# Shaping a minibinder against a SnoaL-like protein

The starting design is an 82-residue minibinder that lays three helices and an extended loop against its target, a SnoaL-like domain-containing protein from Actinomycetota.

Target sequence: MQLRFLAGISTAFAVKLLVMRALTLKLQRDIEALNNGNYRPLLSSFHRDAVLKFAEGDSRWSGTHRGRAEIEKFFQDFVAAGIKGQITEIYSGGAPWRMTLLARFDDNAHTPDGTELYSNRTVLLVRTRWGKIISQEDFFEDTTRIDAFEKKLRQL

Starting binder: DDDDAFGNVKVDLDDDDDDVRAAIRVLEKNPRLLALALAMIAGMLIYMLRDDDDGDDDDDDDDEHEELLDRLARKFRDALRQ

Folding the sequences together gives this model.
């Protein structure tokens, strides 16, 4: 087995590690901004023709959101509802120009006095082109909690 | 296509500085591949961070950016095969 073969495989993986470090730092910054009410850094990561497929149900987030205007409305509703989120781990396959990401996302919302209104655990399946999100599918531990949260929000 | 050569990467929120250091050590051994890798990463970061709220001709600019990045990717893949 030749040294050049081994170095070539190691070099590609090394590039992937650096790319993923940069992407992860950006995503953490975007989620922190979102949690502080500023969804624009995260929204700019979506391609203009991106599709965001949220779990089916009876909430303002349910179903499929296509393009920047609908995805912006989605995140406006997210912020207005007081939902906070955290990414805990990311898996990535593919080359930098066409990555598929699986991300663990935990989200919750509370009243001002700290009473929990909603919490969930999610896997996000994200497809990208050069880091811009082309499609995102959100898979929830319990979609009935989302519908229940929507009913609480309508009473406010 | 050799996209599988980039492998699968797991990233935790905990700092992973050891992985970054290891990647730099590997890339230092291949200066031509390092230069192409840095160009791809820089170009990708510019594309990802670009604000396109101006409604004029942003769609055409995105297409041109992706074509430039795709050319860099082809050069990088060709260099990996040498």
């Amino acid at each position: 087995m030749q040294l050049r073969f081994l170095a070539g495989i190691s070099t590609a993986f090394a590039v992937k590690l650096l790319v993923m470090r940069a992407l992860t730092l950006k995503l953490q910054r975007d989620i922190e901004a979102l949690n502080n009410g500023n969804y624009r850094p995260l929204l700019s990561s979506f391609h203009r023709d991106a599709v965001l497929k949220f779990a089916e149900g009876d909430s303002r987030w349910s179903g499929t959101h296509r393009g920047r205007a609908e995805i912006e409305k989605f995140f406006q509703d997210f912020v207005a509802a007081g939902i906070k989120g955290q990414i805990t781990e990311i898996y990535s396959g593919g080359a930098p120009w066409r990555m598929t990401l699986l991300a663990r996302f935990d989200d919750n919302a509370h009243t001002p006095d700290g009473t929990e209104l909603y919490s969930n655990r999610t896997v996000l399946l994200v497809r990208t082109r050069w880091g811009k999100i082309i499609s995102q599918e959100d898979f929830f531990e319990d979609t009935t909690r989302i519908d229940a949260f929507e009913k609480k929000l309508r009473q406010l | 296509d050799d996209d599988d050569a980039f492998g699968n990467v797991k990233v935790d929120l905990d700092d992973d500085d050891d992985d970054v250091r290891a990647a730099i050590r590997v890339l230092e051994k291949n200066p031509r591949l390092l230069a192409l890798a840095l160009a791809m990463i820089a170009g990708m970061l510019i594309y990802m961070l670009r604000d396109d709220d101006d409604g004029d001709d942003d769609d055409d600019d995105d297409d041109e950016h992706e074509e430039l990045l795709d050319r860099l990717a082809r050069k990088f893949r060709d260099a990996l095969r040498q």

The binder's short first helix sets Phe6 between the target's amino-terminal helix and its Ala95–Trp97 loop. Binder Val9 to Leu13 then run along a target strand, pairing backbone to backbone. The other helices cover the same target helix and reach target Trp97 and Trp130.

All structures here are computed, so read every effect on binding as a prediction rather than a measurement. Each step edits the reference, the best design so far, and is compared with it.

## The target tryptophans and the binder's first loop

Step 1 is A73Y. Binder Ala73, in helix 4, rests against target Trp97 and Trp130. With this edit, predicted binding comes out far weaker than for the reference. The variant cannot be placed reliably on the target, probably because a tyrosine ring does not fit where a methyl group sat.

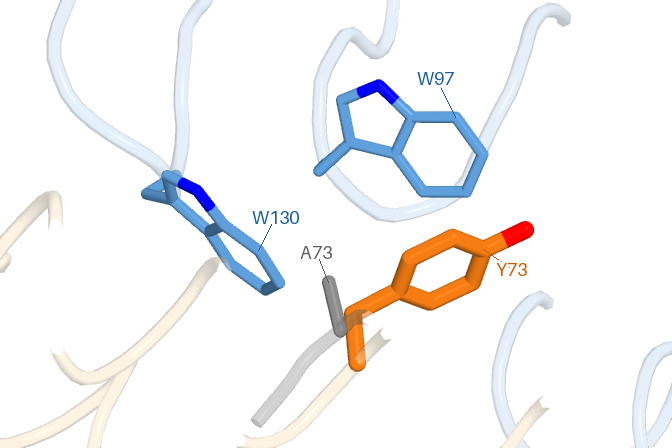
A73Y beside target Trp97 and Trp130, with the old side chain gray, the new one orange and target residues blue. Throughout, dashed lines are the polar contacts of just the one model drawn; the text follows the consensus of the predictions, so the two can differ.

Step 2, A73G, removes that same methyl group from beside the tryptophans. Modeling suggests that the binder retains its affinity, and the reference stays. Gly73 only grazes the rings, while binder Met40 and Met44 gain contacts with target Trp130 and Pro96. Small size seems to matter more here than the methyl itself.

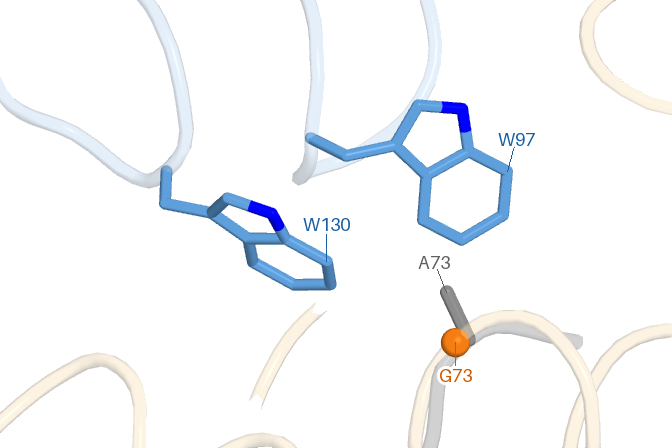
A73G with target Trp97 and Trp130.

Step 3 combines G7S and D63H. Binder Gly7 makes a backbone hydrogen bond to target Lys16, and binder Asp63 just brushes target Arg48. The pair makes predicted binding weaker. Ser7 keeps the hydrogen bond and His63 finds no lasting partner, but binder Phe6, Val9 and Lys10 each lose a contact. The loop may need glycine's backbone freedom, though the edits are not tested separately.

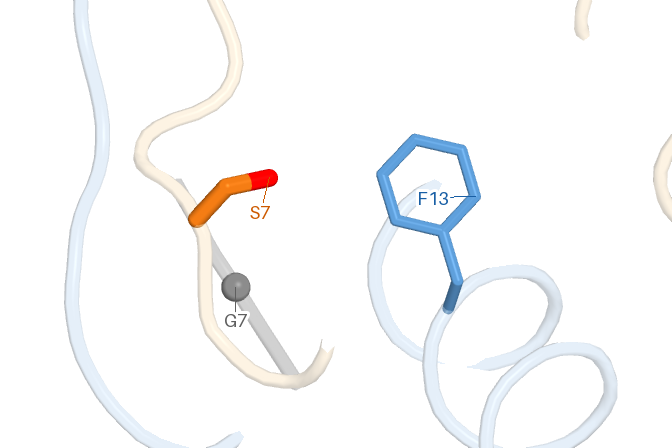
G7S near target Phe13.

## Around the target's first helix

Step 4 is M48V. Binder Met48, in helix 3, lies against target Leu23, Lys26 and Gly131. As far as predicted binding goes, the edit is beneficial, and this variant becomes the reference. Val48 touches target Lys26, Gly131 and Lys132 and makes a backbone hydrogen bond to target Ser44. Binder Met44 takes over Leu23, and binder Met40 reaches target Trp130. The shorter side chain plausibly lets the helix settle more snugly.

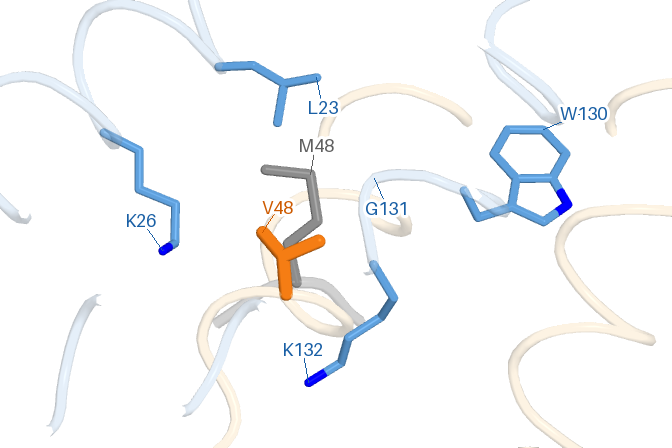
M48V among target Leu23, Lys26, Trp130, Gly131 and Lys132.

Step 5 is F6I. Binder Phe6 nestles among target Ala12, Val15, Lys16, Ala95, Pro96 and Trp97. The variant is predicted to bind far less strongly than the reference. Ile6 holds no stable contact, and binder Asp3 also lets go of target Ala95 and Trp97. A branched aliphatic group apparently cannot replace the broad, flat ring that anchors this end of the binder.

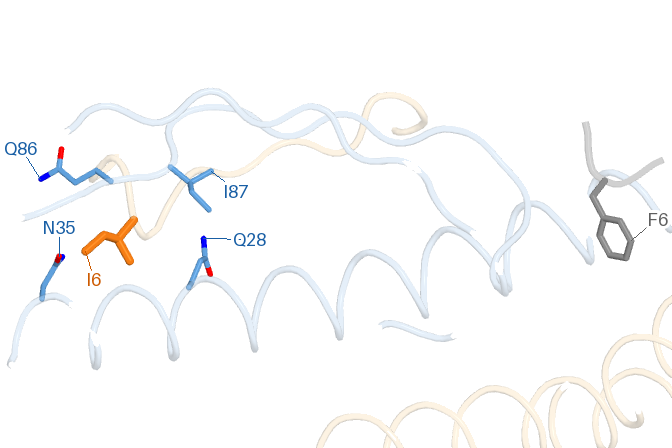
F6I, with the old binder laid onto the new pose, near target Gln28, Asn35, Gln86 and Ile87.

## The surface around target Trp130

Step 6 joins E66Y and L69Y. Binder Glu66 forms a salt bridge with target Arg129, and binder Leu69 leans on target Trp130. With both edits, computed binding comes out far weaker. No dependable pose emerges, so the lost charge pair and the added bulk both remain possible causes.

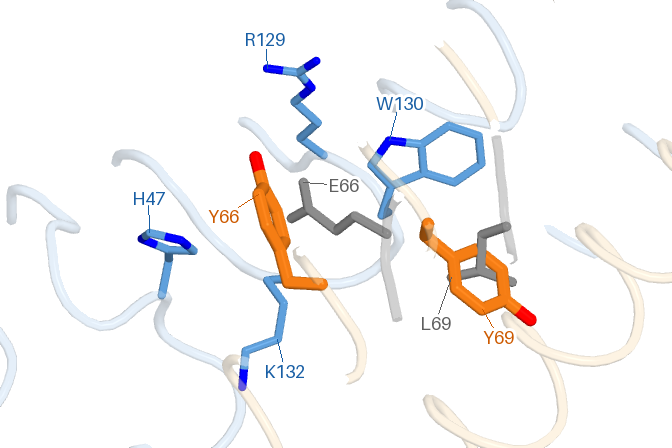
E66Y and L69Y with target His47, Arg129, Trp130 and Lys132.

Step 7 pairs D16S with L69I. Binder Asp16 sits at the fringe of target Arg21, while binder Leu69 meets target Trp130. Modeling suggests a large loss of affinity, again without a trustworthy pose. Isoleucine branches nearer the backbone than leucine and may fit poorly, but a contribution from D16S cannot be excluded.

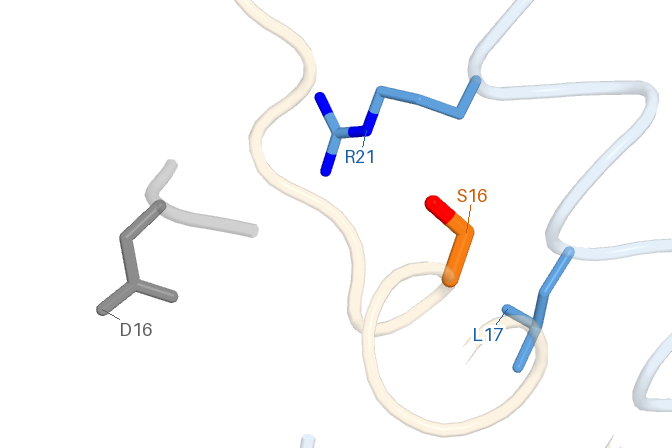
D16S, with the variant laid onto the earlier pose, near target Leu17 and Arg21.

Step 8 is M40A. Binder Met40, in helix 3, reaches target Trp130. The edit makes predicted binding far weaker and leaves the binder's placement uncertain. Alanine is probably too short to fill the space beside the indole, and the gap may also unsettle the binder's own packing.

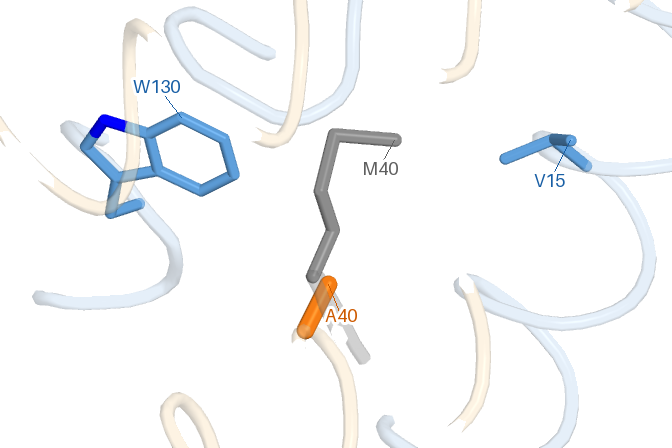
M40A, with the variant laid onto the earlier pose, near target Val15 and Trp130.

## Flanking helix and strand contacts

Step 9 combines A37S and R77T. Binder Ala37 touches target Val15, and binder Arg77 lies on target Trp97. For predicted binding the pair is neutral, and it is not retained. Both new residues keep these partners, while binder Asp3 trades target Ala95 and Trp97 for Gly94. These contacts appear to tolerate small polar side chains.

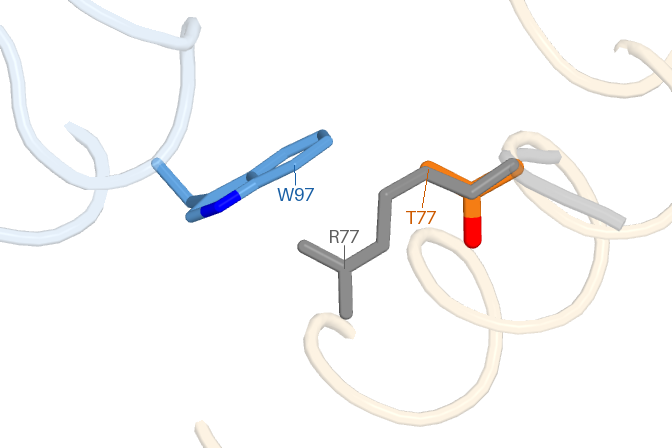
R77T against target Trp97.

Step 10 brings together L13Q and Y47W. Binder Leu13 covers target Gln28, Ile87 and Thr88. Binder Tyr47 lies against target Trp130 and Lys132, with a backbone hydrogen bond to the latter. The variant is predicted to bind far less strongly than the reference, and its pose is unresolved. Either polarity beside target Ile87 or a larger ring beside Trp130 could be responsible.

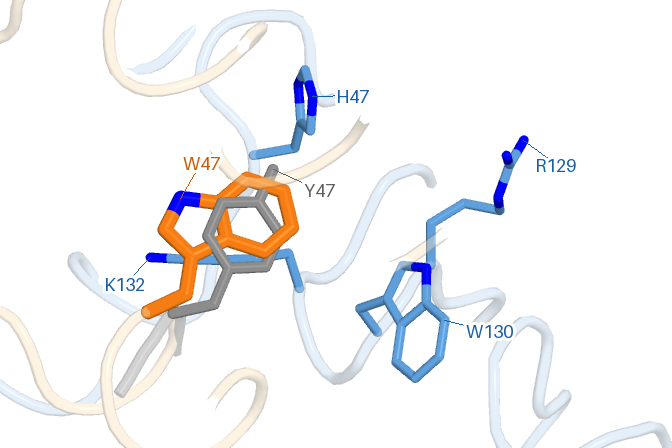
Y47W with target His47, Arg129, Trp130 and Lys132.

## The edges of the helical interface

Step 11 pairs D19A and V26Q in helix 2. Binder Asp19 contacts target Leu17, and binder Val26 contacts target Ile9 and Ala14. With these edits, predicted binding comes out stronger, giving a new reference. Gln26 keeps valine's partners, adds target Ser10, and hydrogen bonds to target Thr11 and the backbone of Ile9. Ala19 hardly reaches Leu17, and binder Asp17 loses its salt bridge to target Arg21. Glutamine's amide suits the polar groups at the start of the target helix, but removing a charge beside a leucine may also help.

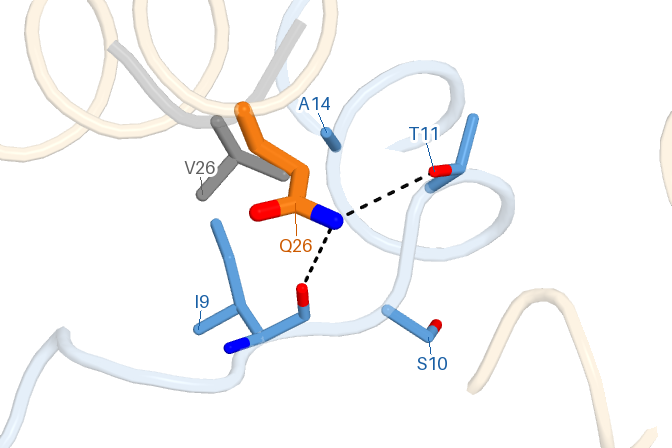
V26Q with target Ile9, Ser10, Thr11 and Ala14.

Step 12 combines L49S and R77M. Binder Leu49 rests on target Lys26, and binder Arg77 on target Trp97. Modeling suggests that the binder gains affinity, so both edits are carried forward. Ser49 only skims target Lys26 and Ser44, Met77 stays on Trp97, and binder Val9 regains target Met20, a contact lost in the previous step. Methionine may offer the indole a better nonpolar surface than arginine or threonine, and serine may suit an exposed edge. Their shares are unknown.

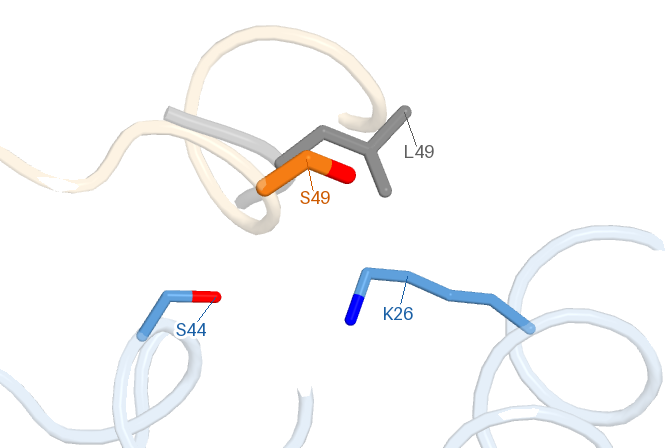
L49S near target Lys26 and Ser44.

## The strand and the hydrophobic patches

Step 13 joins L13N and L69W. Binder Leu13 now contacts target Ile87 and Thr88, and binder Leu69 contacts target Trp130. The pair makes predicted binding weaker. Asn13 hydrogen bonds to target Gln28 and the Thr88 backbone but gives up Ile87, while Trp69 stays on Trp130. Added polar contacts may not repay the lost hydrophobic packing, or the bulkier residue at 69 may shift the binder.

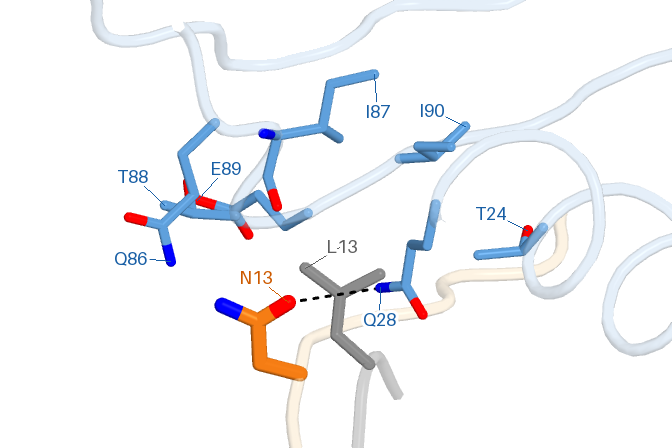
L13N with target Thr24, Gln28 and Gln86 through Ile90.

Step 14 is I41V. Binder Ile41 sits on target Leu18 and Val19. In terms of predicted binding, the edit is neutral, and the reference stays. Val41 keeps both partners, suggesting that isoleucine's extra carbon contributes little.

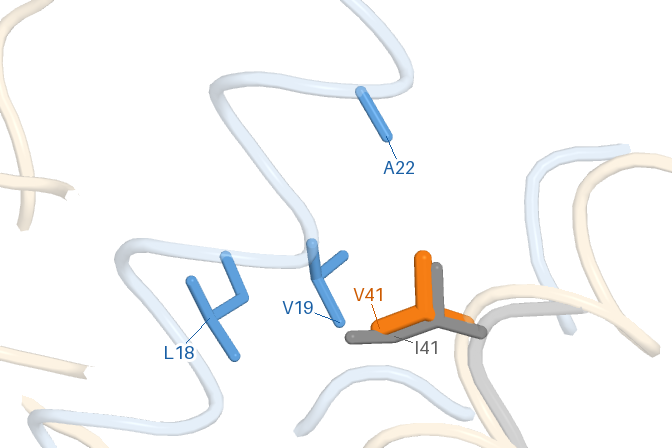
I41V with target Leu18, Val19 and Ala22.

Step 15 tries I41V, at that same patch, together with R50V. Binder Arg50 makes a backbone hydrogen bond to target Lys132. The variant is predicted to bind about as strongly as the reference and is not adopted. Val41 packs as before, and Val50 keeps the hydrogen bond, which needs no particular side chain.

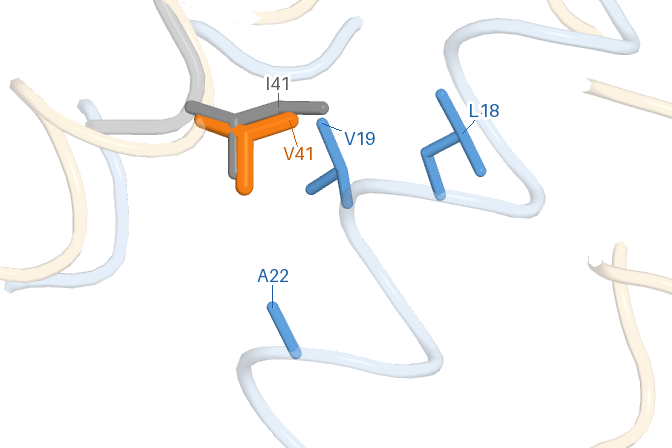
I41V, in the variant also carrying R50V, with target Leu18, Val19 and Ala22.

Step 16 combines N8D and V9L. Binder Asn8 grazes target Phe13, Ser92 and Gly93. Binder Val9 fits among target Phe13, Lys16, Leu17 and Met20 and pairs with the Ser92 backbone. With these edits, computed binding comes out about equal, leaving the reference unchanged. Asp8 remains peripheral, and Leu9 preserves all of valine's contacts, so the pocket seems to accept either aliphatic residue.

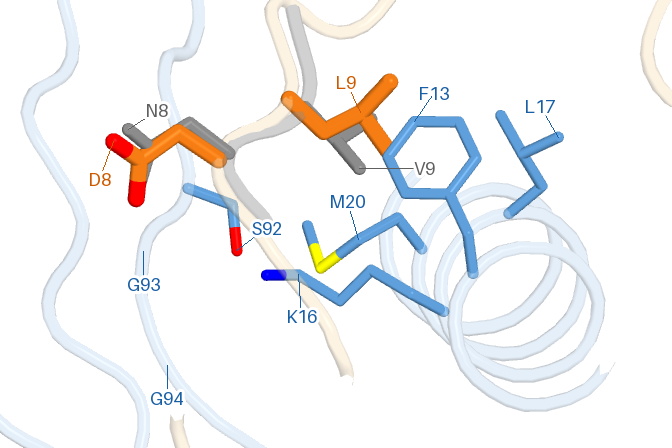
V9L and N8D with target Phe13, Lys16, Leu17, Met20 and Ser92 through Gly94.

Step 17 pairs D62N and L69V. Binder Asp62 lightly contacts target Arg48, and binder Leu69 sits against target Trp130. Modeling suggests a large loss of affinity. Asn62 has no persistent partner, but Val69 still touches Trp130, so the contacts do not explain the size of the drop. Every variant that replaces Leu69 fares worse, which suggests that its shape matters, although each carries a second edit.

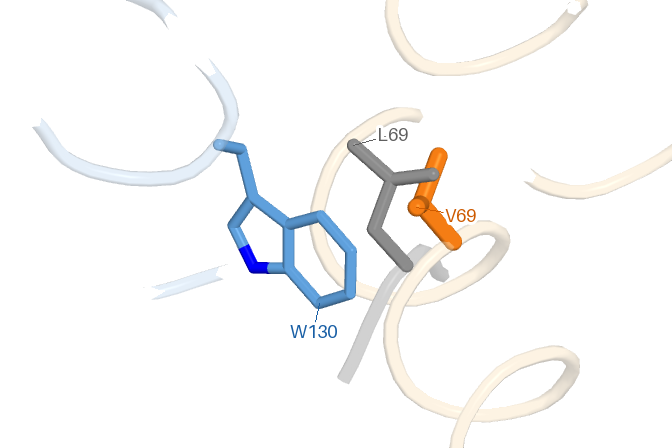
L69V against target Trp130.

## What the target wants from a binder

The best design comes from step 12. It carries D19A, V26Q, M48V, L49S and R77M, and its predicted binding is far stronger than that of the starting design, with a confidently modeled interface.

Final binder: DDDDAFGNVKVDLDDDDDAVRAAIRQLEKNPRLLALALAMIAGMLIYVSRDDDDGDDDDDDDDEHEELLDRLARKFMDALRQ

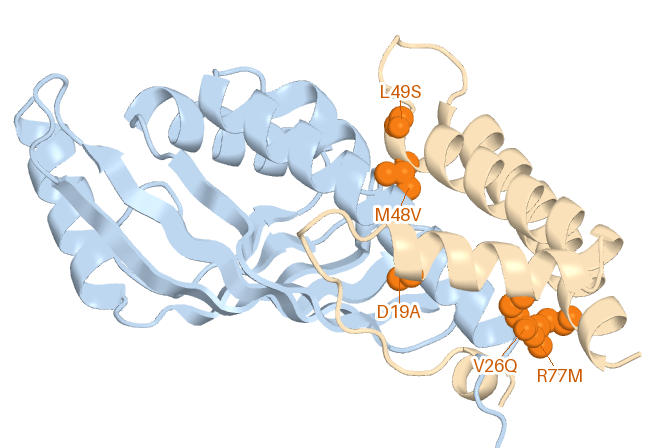
The final complex, with the target pale blue, the binder pale orange and side chains that differ from the start as orange spheres.

The predictions favor a closely fitted hydrophobic interface. On the binder, position 6 calls for phenylalanine's ring beside target Pro96 and Trp97, and position 40 for a long nonpolar side chain against target Trp130. Position 73 should stay small, and valine suits position 48 better than methionine. Binder positions 9 and 41 accept modest aliphatic exchanges.

Evidence from paired edits is less direct. It favors keeping binder Gly7, Leu13, Tyr47 and Leu69, and supports Gln26 as a hydrogen-bonding partner at the start of the target helix, along with Ala19, Ser49 and Met77 on the binder. The models argue against crowding the target's two tryptophans with new aromatic rings, or trimming the binder's anchors at 6 and 40.